Mutational analysis of a nanobody interface with a DUF4298 protein

The target was a DUF4298 domain-containing protein from Hyphomicrobiales.

Target sequence: MRYTDELDALRAARDELRRRIAERLALEAGAPFDGTSLETWLTAADEAVEAWENEGEEAQDARAFRPIGPLQDLLAEHAALVERIADTLDRRLS

Starting nanobody (VHH), numbered sequentially along the chain: EVQLLESGGGEVQPGGSLRLSCAASGSTDRFYIASWYRQAPGKQREWVSTISYSGSASYAESVKGRFTISRDNAKNTLYLQMSSLRAEDTAVYYCARFVIFSKRGGEPSDYWGQGTLVTVKP

In silico complex, binder last:
Amino acid sequence: MRYTDELDALRAARDELRRRIAERLALEAGAPFDGTSLETWLTAADEAVEAWENEGEEAQDARAFRPIGPLQDLLAEHAALVERIADTLDRRLS
Amino acid sequence: EVQLLESGGGEVQPGGSLRLSCAASGSTDRFYIASWYRQAPGKQREWVSTISYSGSASYAESVKGRFTISRDNAKNTLYLQMSSLRAEDTAVYYCARFVIFSKRGGEPSDYWGQGTLVTVKP
Repeated sequence: MRYTDELDALRAARDELRRRIAERLALEAGAPFDGTSLETWLTAADEAVEAWENEGEEAQDARAFRPIGPLQDLLAEHAALVERIADTLDRRLS
Repeated sequence: EVQLLESGGGEVQPGGSLRLSCAASGSTDRFYIASWYRQAPGKQREWVSTISYSGSASYAESVKGRFTISRDNAKNTLYLQMSSLRAEDTAVYYCARFVIFSKRGGEPSDYWGQGTLVTVKP
């Protein structure tokens, strides 16, 4: 009874990924991830998500190929959840 | 490649103020998280403060209310305004930044400066 439908579950998963991204950013920075810094890291996660979604493909990729790291995996997973939420909403409007 | 250079350190009496700067060169990165750390002689590096790209900031409890982190994204420069300085603040201060790379990847990158010495006299 934790989730009443698929949309609620998807939003909960997205919110959990946001927190995981924030924790990953703090880990990579060697900084605390606790109540003292939580809001800053959550804000940084939102900024990372926005940068990821707004990233153009052309110029950066042409200059360097680099492996996908754990942070980028989380960002891609978050983007996929956002797409599923949008698709679910579109189906409900029809 | 990003190169970070701290400046603004020096000697100051207790209760005094200093403003540290961290200038970046060789970088076109637009989205990064920036932090200050410090290391006193014989101690481990200690986190001091972090600021997000949009300006959300957090501080170690030991400096809260006395230090202010800020950034000027147009000048690609990070600042630490230090006030009410105490002997315990004596350390080499380092800036660092963590760059968020594009969808096409890139290894996680952290960049560190060489450090600037702050000495608070007894």

All structures and binding outcomes described here were computational predictions, and none was measured.

Trial 1 introduced F31M+S52L+G106D into the binder. F31 in CDR1 had rested against target A51, S52 in CDR2 had contacted target A44 and hydrogen-bonded to target E47, and G106 in CDR3 had shared a backbone hydrogen bond with target P67. The combination was predicted to diminish binding relative to the starting design, which remained the reference. No reliable pose emerged. Leucine may have crowded the target helix, although its effect could not be separated from the others.

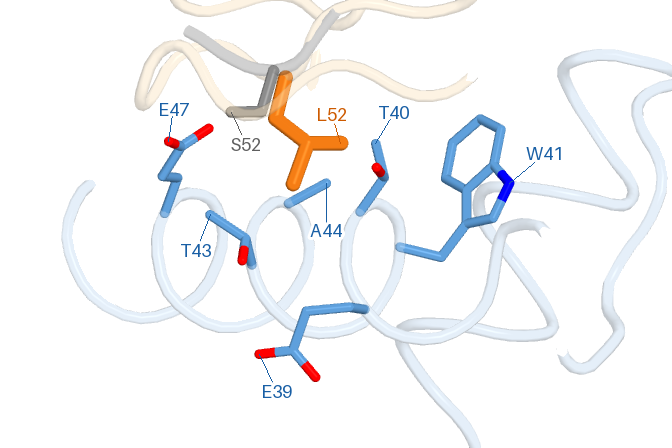
S52L laid onto the reference pose, with the old side chain gray, the new one orange and target residues, including A44 and E47, blue. These views use one predicted model apiece and draw its polar contacts as dashes; the text counts only contacts that most of the models share.

Trial 2 combined T50Y+F98H+F101D. Binder T50 in CDR2 had packed against target W41, while in CDR3, F98 had met target A29 and F101 had grazed target W52 and Q72. These mutations were also predicted to diminish binding, and the complex could not be modelled with confidence. Added bulk beside W41 and the exchange of two hydrophobic rings for polar groups were both plausible causes.

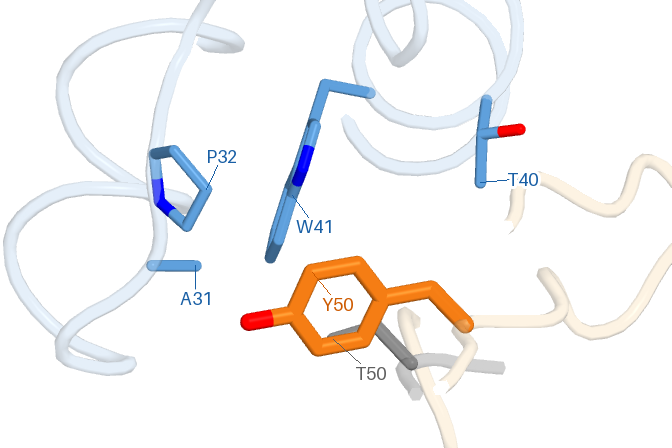
T50Y beside target A31, P32, T40 and W41.

In trial 3, S52R+K103F+R104Y replaced the serine facing target A44 and E47, a CDR3 lysine lying against target W52 and E55, and an arginine that brushed target R66 and I68. Binding was predicted to diminish greatly, leaving no dependable pose. Arginine was probably too long for position 52, and removing the lysine may have cost a favorable charge near E55.

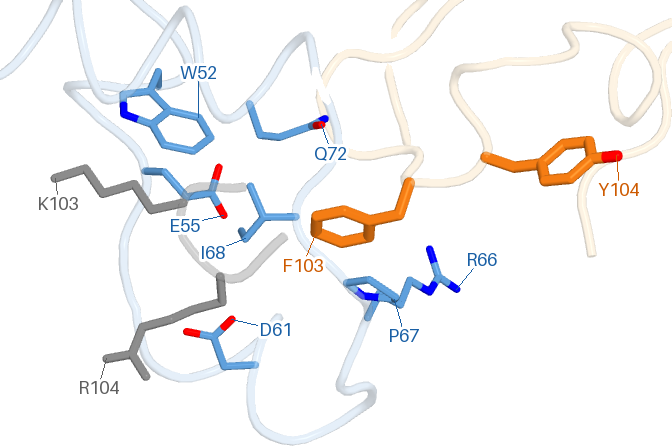
K103F+R104Y laid onto the reference pose, near target W52, E55, R66 and I68.

Trial 4 tested T50E+F98H+F101Y, at the residues that had touched target W41, target A29 and, lightly, target W52 and Q72. The set was predicted to diminish binding, and its contacts could not be assigned. Burying a carboxylate against tryptophan would likely be costly, but F98H, shared with trial 2, could also have been responsible.

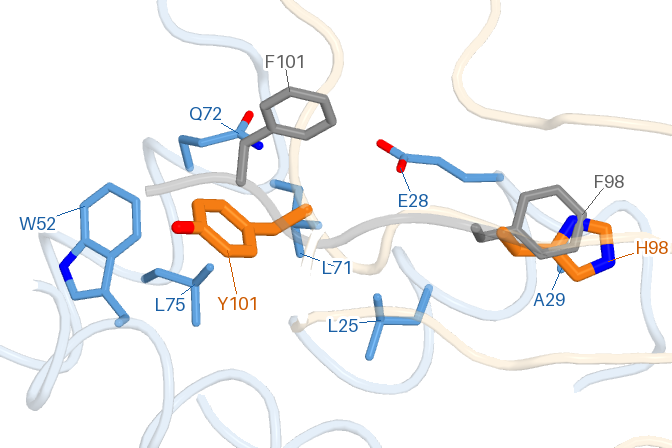
F98H+F101Y laid onto the reference pose, near target A29, W52 and Q72.

Trial 5 paired S54A+P108N. In CDR2, S54 had hydrogen-bonded to target E47 through both backbone and side chain, whereas P108 in CDR3 had no consistent target contact. Predicted binding was essentially unchanged, and the reference was kept. A54 retained the backbone bond without the hydroxyl, and binder F98 lost its contact with target A29. Neither lost interaction appeared essential.

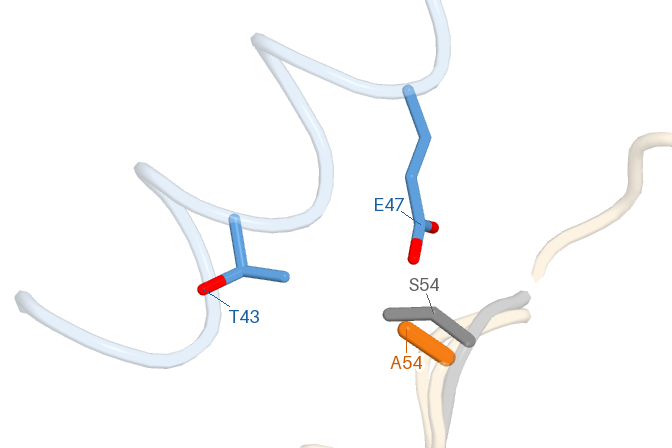
S54A beside target T43 and E47.

Trial 6 made the single mutation R104W, where arginine had skimmed target R66 and I68. It was predicted to leave binding much as it was and was not retained. The tryptophan only grazed target E58, although binder F101 gained packing against target W52 and E55. Position 104 seemed too peripheral to bury a large ring usefully.

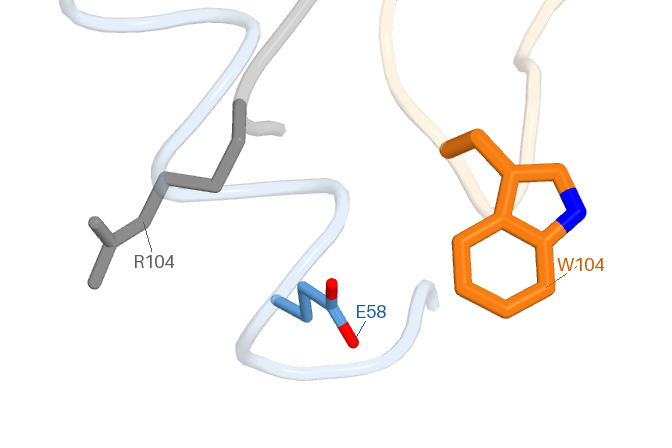
R104W near target E58, with the old binder laid onto the new pose.

Trial 7 introduced S54D+G105V+G106N. S54 had bonded to target E47, G105 had lain loosely along target R66, P67 and I68, and G106 had bonded to the backbone of P67. The prediction was for diminished binding, with no trustworthy pose. Since alanine had been tolerated at position 54, repulsion between aspartate and E47 was a likelier cause than loss of the hydroxyl. Replacing both glycines might also have strained CDR3.

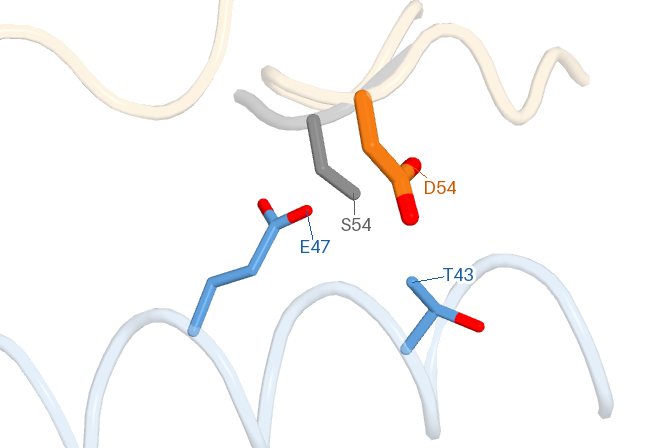
S54D beside target T43 and E47.

Trial 8 examined S52Y alone, replacing the serine that contacted target A44 and E47. This one mutation was predicted to diminish binding severely, and the binder could no longer be placed reliably. The small target alanine probably let CDR2 approach so closely that a ring had no room, an explanation that also fitted the leucine and arginine variants.

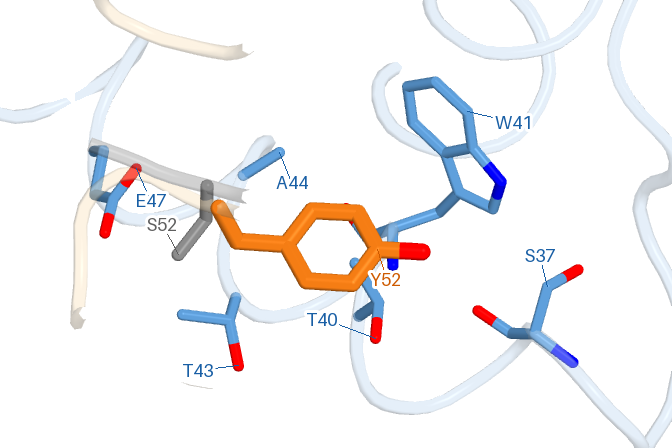
S52Y laid onto the reference pose, near target T40, T43, A44 and E47.

In trial 9, F31P+G105P replaced the phenylalanine on target A51 and the glycine that skirted target R66, P67 and I68. The pair was predicted to boost binding and became the reference. P31 still packed against A51, and P105 lightly touched R66. Binder F101 gained contact with target E55, while binder K103 lost contact with target W52. The contacts alone did not explain the gain; one or both prolines may have stiffened the loops in a suitable shape.

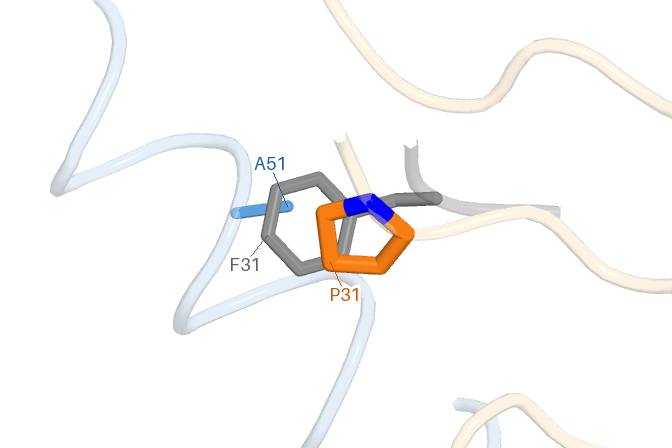
F31P beside target A51.

Trial 10 applied R104E to the new reference, reversing a charge in marginal contact with target R66. Binding was predicted to stay about the same, so the arginine was kept. The glutamate likewise only brushed R66, suggesting that an attraction so exposed to solvent contributed little.

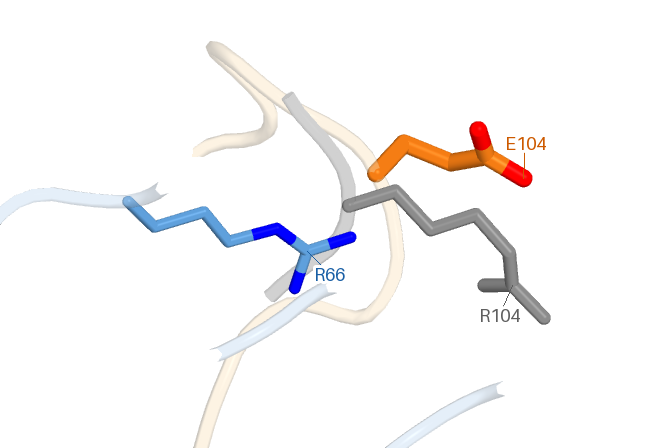
R104E beside target R66.

Trial 11 tested S58A, at a CDR2 serine lying against target S37 and T40. The mutation was predicted to boost binding and was carried forward. Alanine kept both contacts. Because the serine had shown no hydrogen bond to the target, removing its hydroxyl may have spared the cost of burying an unpaired polar group.

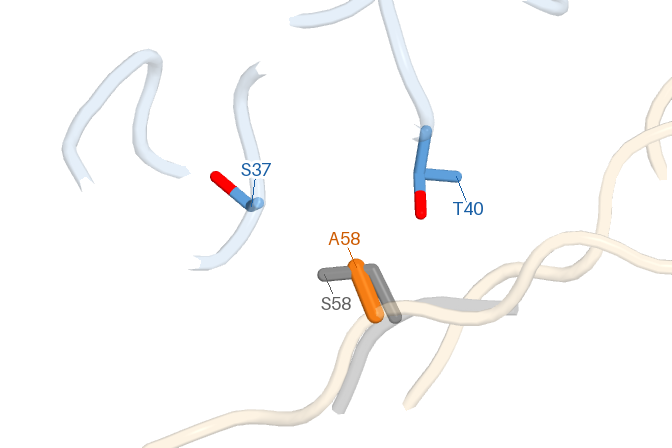
S58A beside target S37 and T40.

Trial 12 combined D29S+A57G+S109L. The backbone of A57 in CDR2 had hydrogen-bonded to target T40, while D29 in CDR1 and S109 in CDR3 had no stable target contacts. Together the mutations were predicted to boost binding, and all three entered the reference. G57 kept the bond, S29 remained out of contact and L109 grazed target Q72. Elsewhere, binder W47 gained packing against target G30, binder A58 exchanged target S37 for W41, and the backbone of binder I100 bonded to Q72. Binder S52 lost its bond to target E47, and binder F101 lost a contact with target A51. These scattered changes suggested a subtle reseating of the binder, which could not be credited to any one mutation.

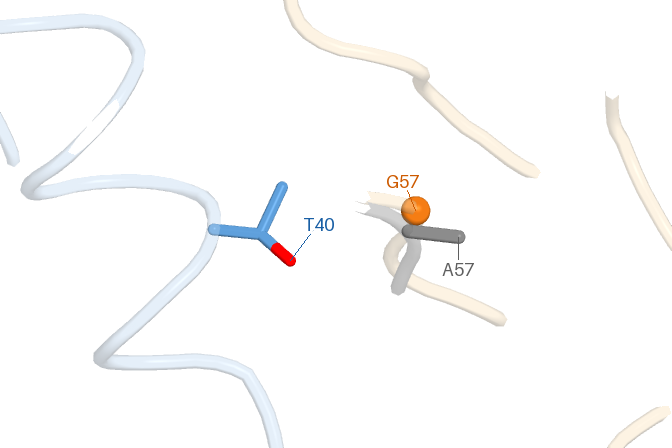
A57G beside target T40.

Trial 13 introduced T50Y+K103M+P105Y. In the reference, T50 rested on target W41, K103 only just reached target A62, and P105 packed against target F65. Binding was predicted to diminish sharply, and no credible pose was obtained. Tyrosine may have crowded W41, as suspected in trial 2, and losing the proline may have loosened CDR3.

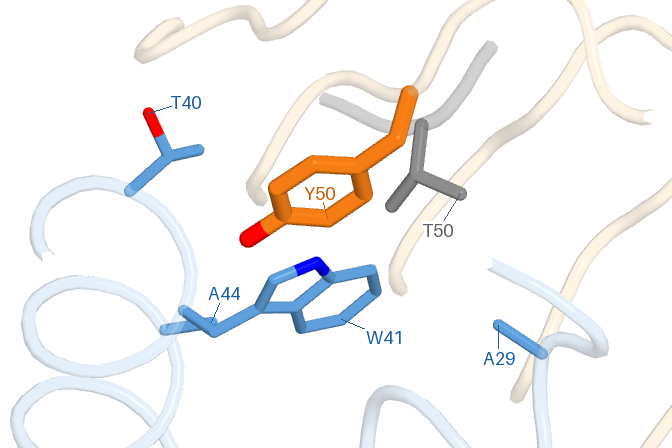
T50Y beside target A29, T40, W41 and A44.

In trial 14, S52T+Y53R altered the serine on target A44 and the tyrosine whose backbone bonded to target E47. Little change in binding was predicted, and the reference stood. T52 contacted target T40, T43 and A44, R53 preserved the backbone bond, and binder K103 formed a salt bridge with target E58. Threonine was apparently small enough to fit, and position 53 seemed to act mainly through its backbone, but the added contacts brought no net benefit.

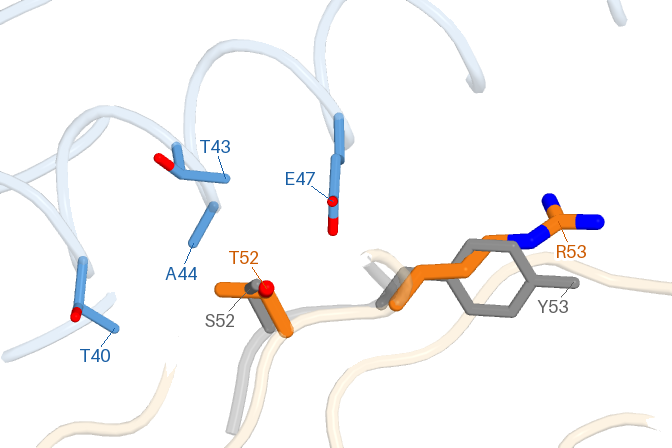
S52T+Y53R beside target T40, T43, A44 and E47.

Trial 15 tested S52I+S54H+I100V. S52 had contacted target A44, S54 had bonded to target E47, and I100 in CDR3 had packed against target A48 and W52 while bonding through its backbone to target Q72. The combination was predicted to diminish binding greatly, and its pose was uncertain. Isoleucine probably exceeded the space at position 52, though the bulk of histidine or the shorter reach of valine may have contributed.

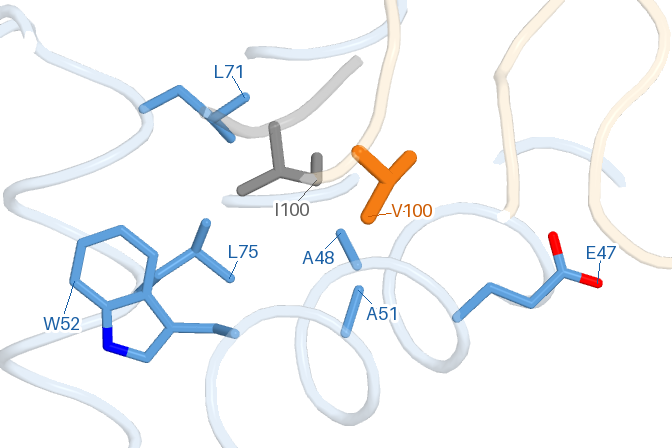
I100V laid onto the reference pose, near target A48, A51, W52 and L75.

Trial 16 made the mutation S102P, at a CDR3 serine in glancing contact with target R66 and P67. It was predicted neither to boost nor to diminish binding appreciably and was not adopted. P102 lightly touched target A62 instead, and restraining this peripheral part of the loop apparently offered little.

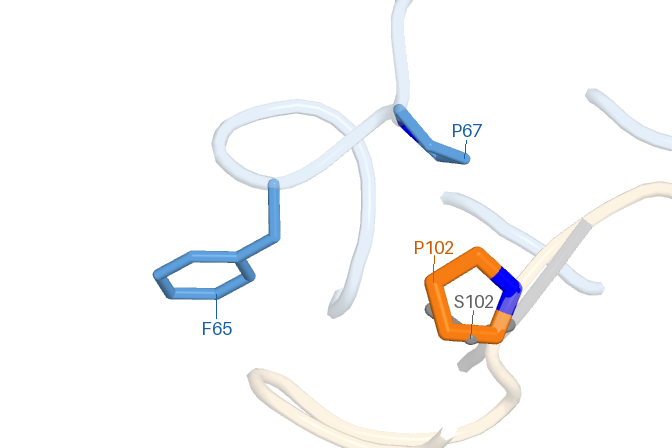
S102P near target F65 and P67.

The best design overall came from trial 12. It carried D29S+F31P+A57G+S58A+G105P+S109L, which together were predicted to boost binding greatly over the starting nanobody, and its interface was modelled with confidence.

Final sequence: EVQLLESGGGEVQPGGSLRLSCAASGSTSRPYIASWYRQAPGKQREWVSTISYSGSGAYAESVKGRFTISRDNAKNTLYLQMSSLRAEDTAVYYCARFVIFSKRPGEPLDYWGQGTLVTVKP

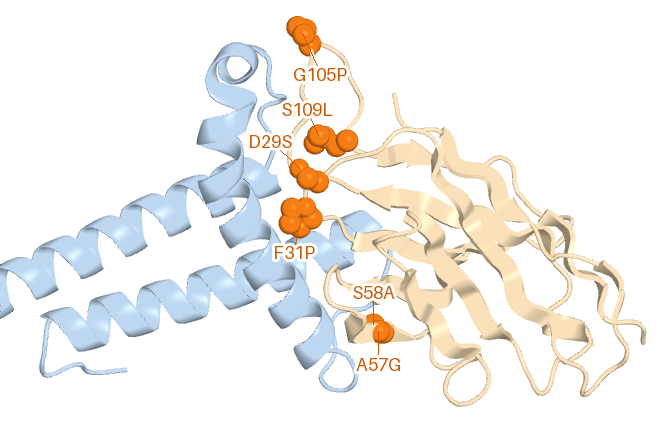
The final complex, with the target pale blue, the binder pale orange and the side chains that differ from the start as orange spheres.

Overall, the predictions favored a compact CDR2 against the target helix from T40 to E47. On the binder, this meant serine or threonine at position 52, alanine at 58, and T50 retained against target W41. The backbones of binder residues 53 and 54 bonded to target E47, while binder S56 and G57 bonded to target T40. Binder I100 supplied hydrophobic packing against target A48 and W52, and binder F101 lay against target E55 and R66. From the framework, Y37 engaged target A29, W47 covered target G30 to P32, and K64 bonded to target T36, although none of these three was varied. Prolines at binder positions 31 and 105, finally facing target A51 and F65, were favored as a pair, and D29S+A57G+S109L as a group.

The predictions argued most clearly against side chains larger than threonine at binder position 52. They also disfavored tyrosine or glutamate at 50, aspartate or histidine at 54, histidine at 98 and replacement of G106, though these were seen only in combinations. Changes at peripheral positions 102 and 104 offered no predicted gain. Close fit, preserved backbone hydrogen bonds and perhaps selective loop rigidity were favored over added bulk or charge.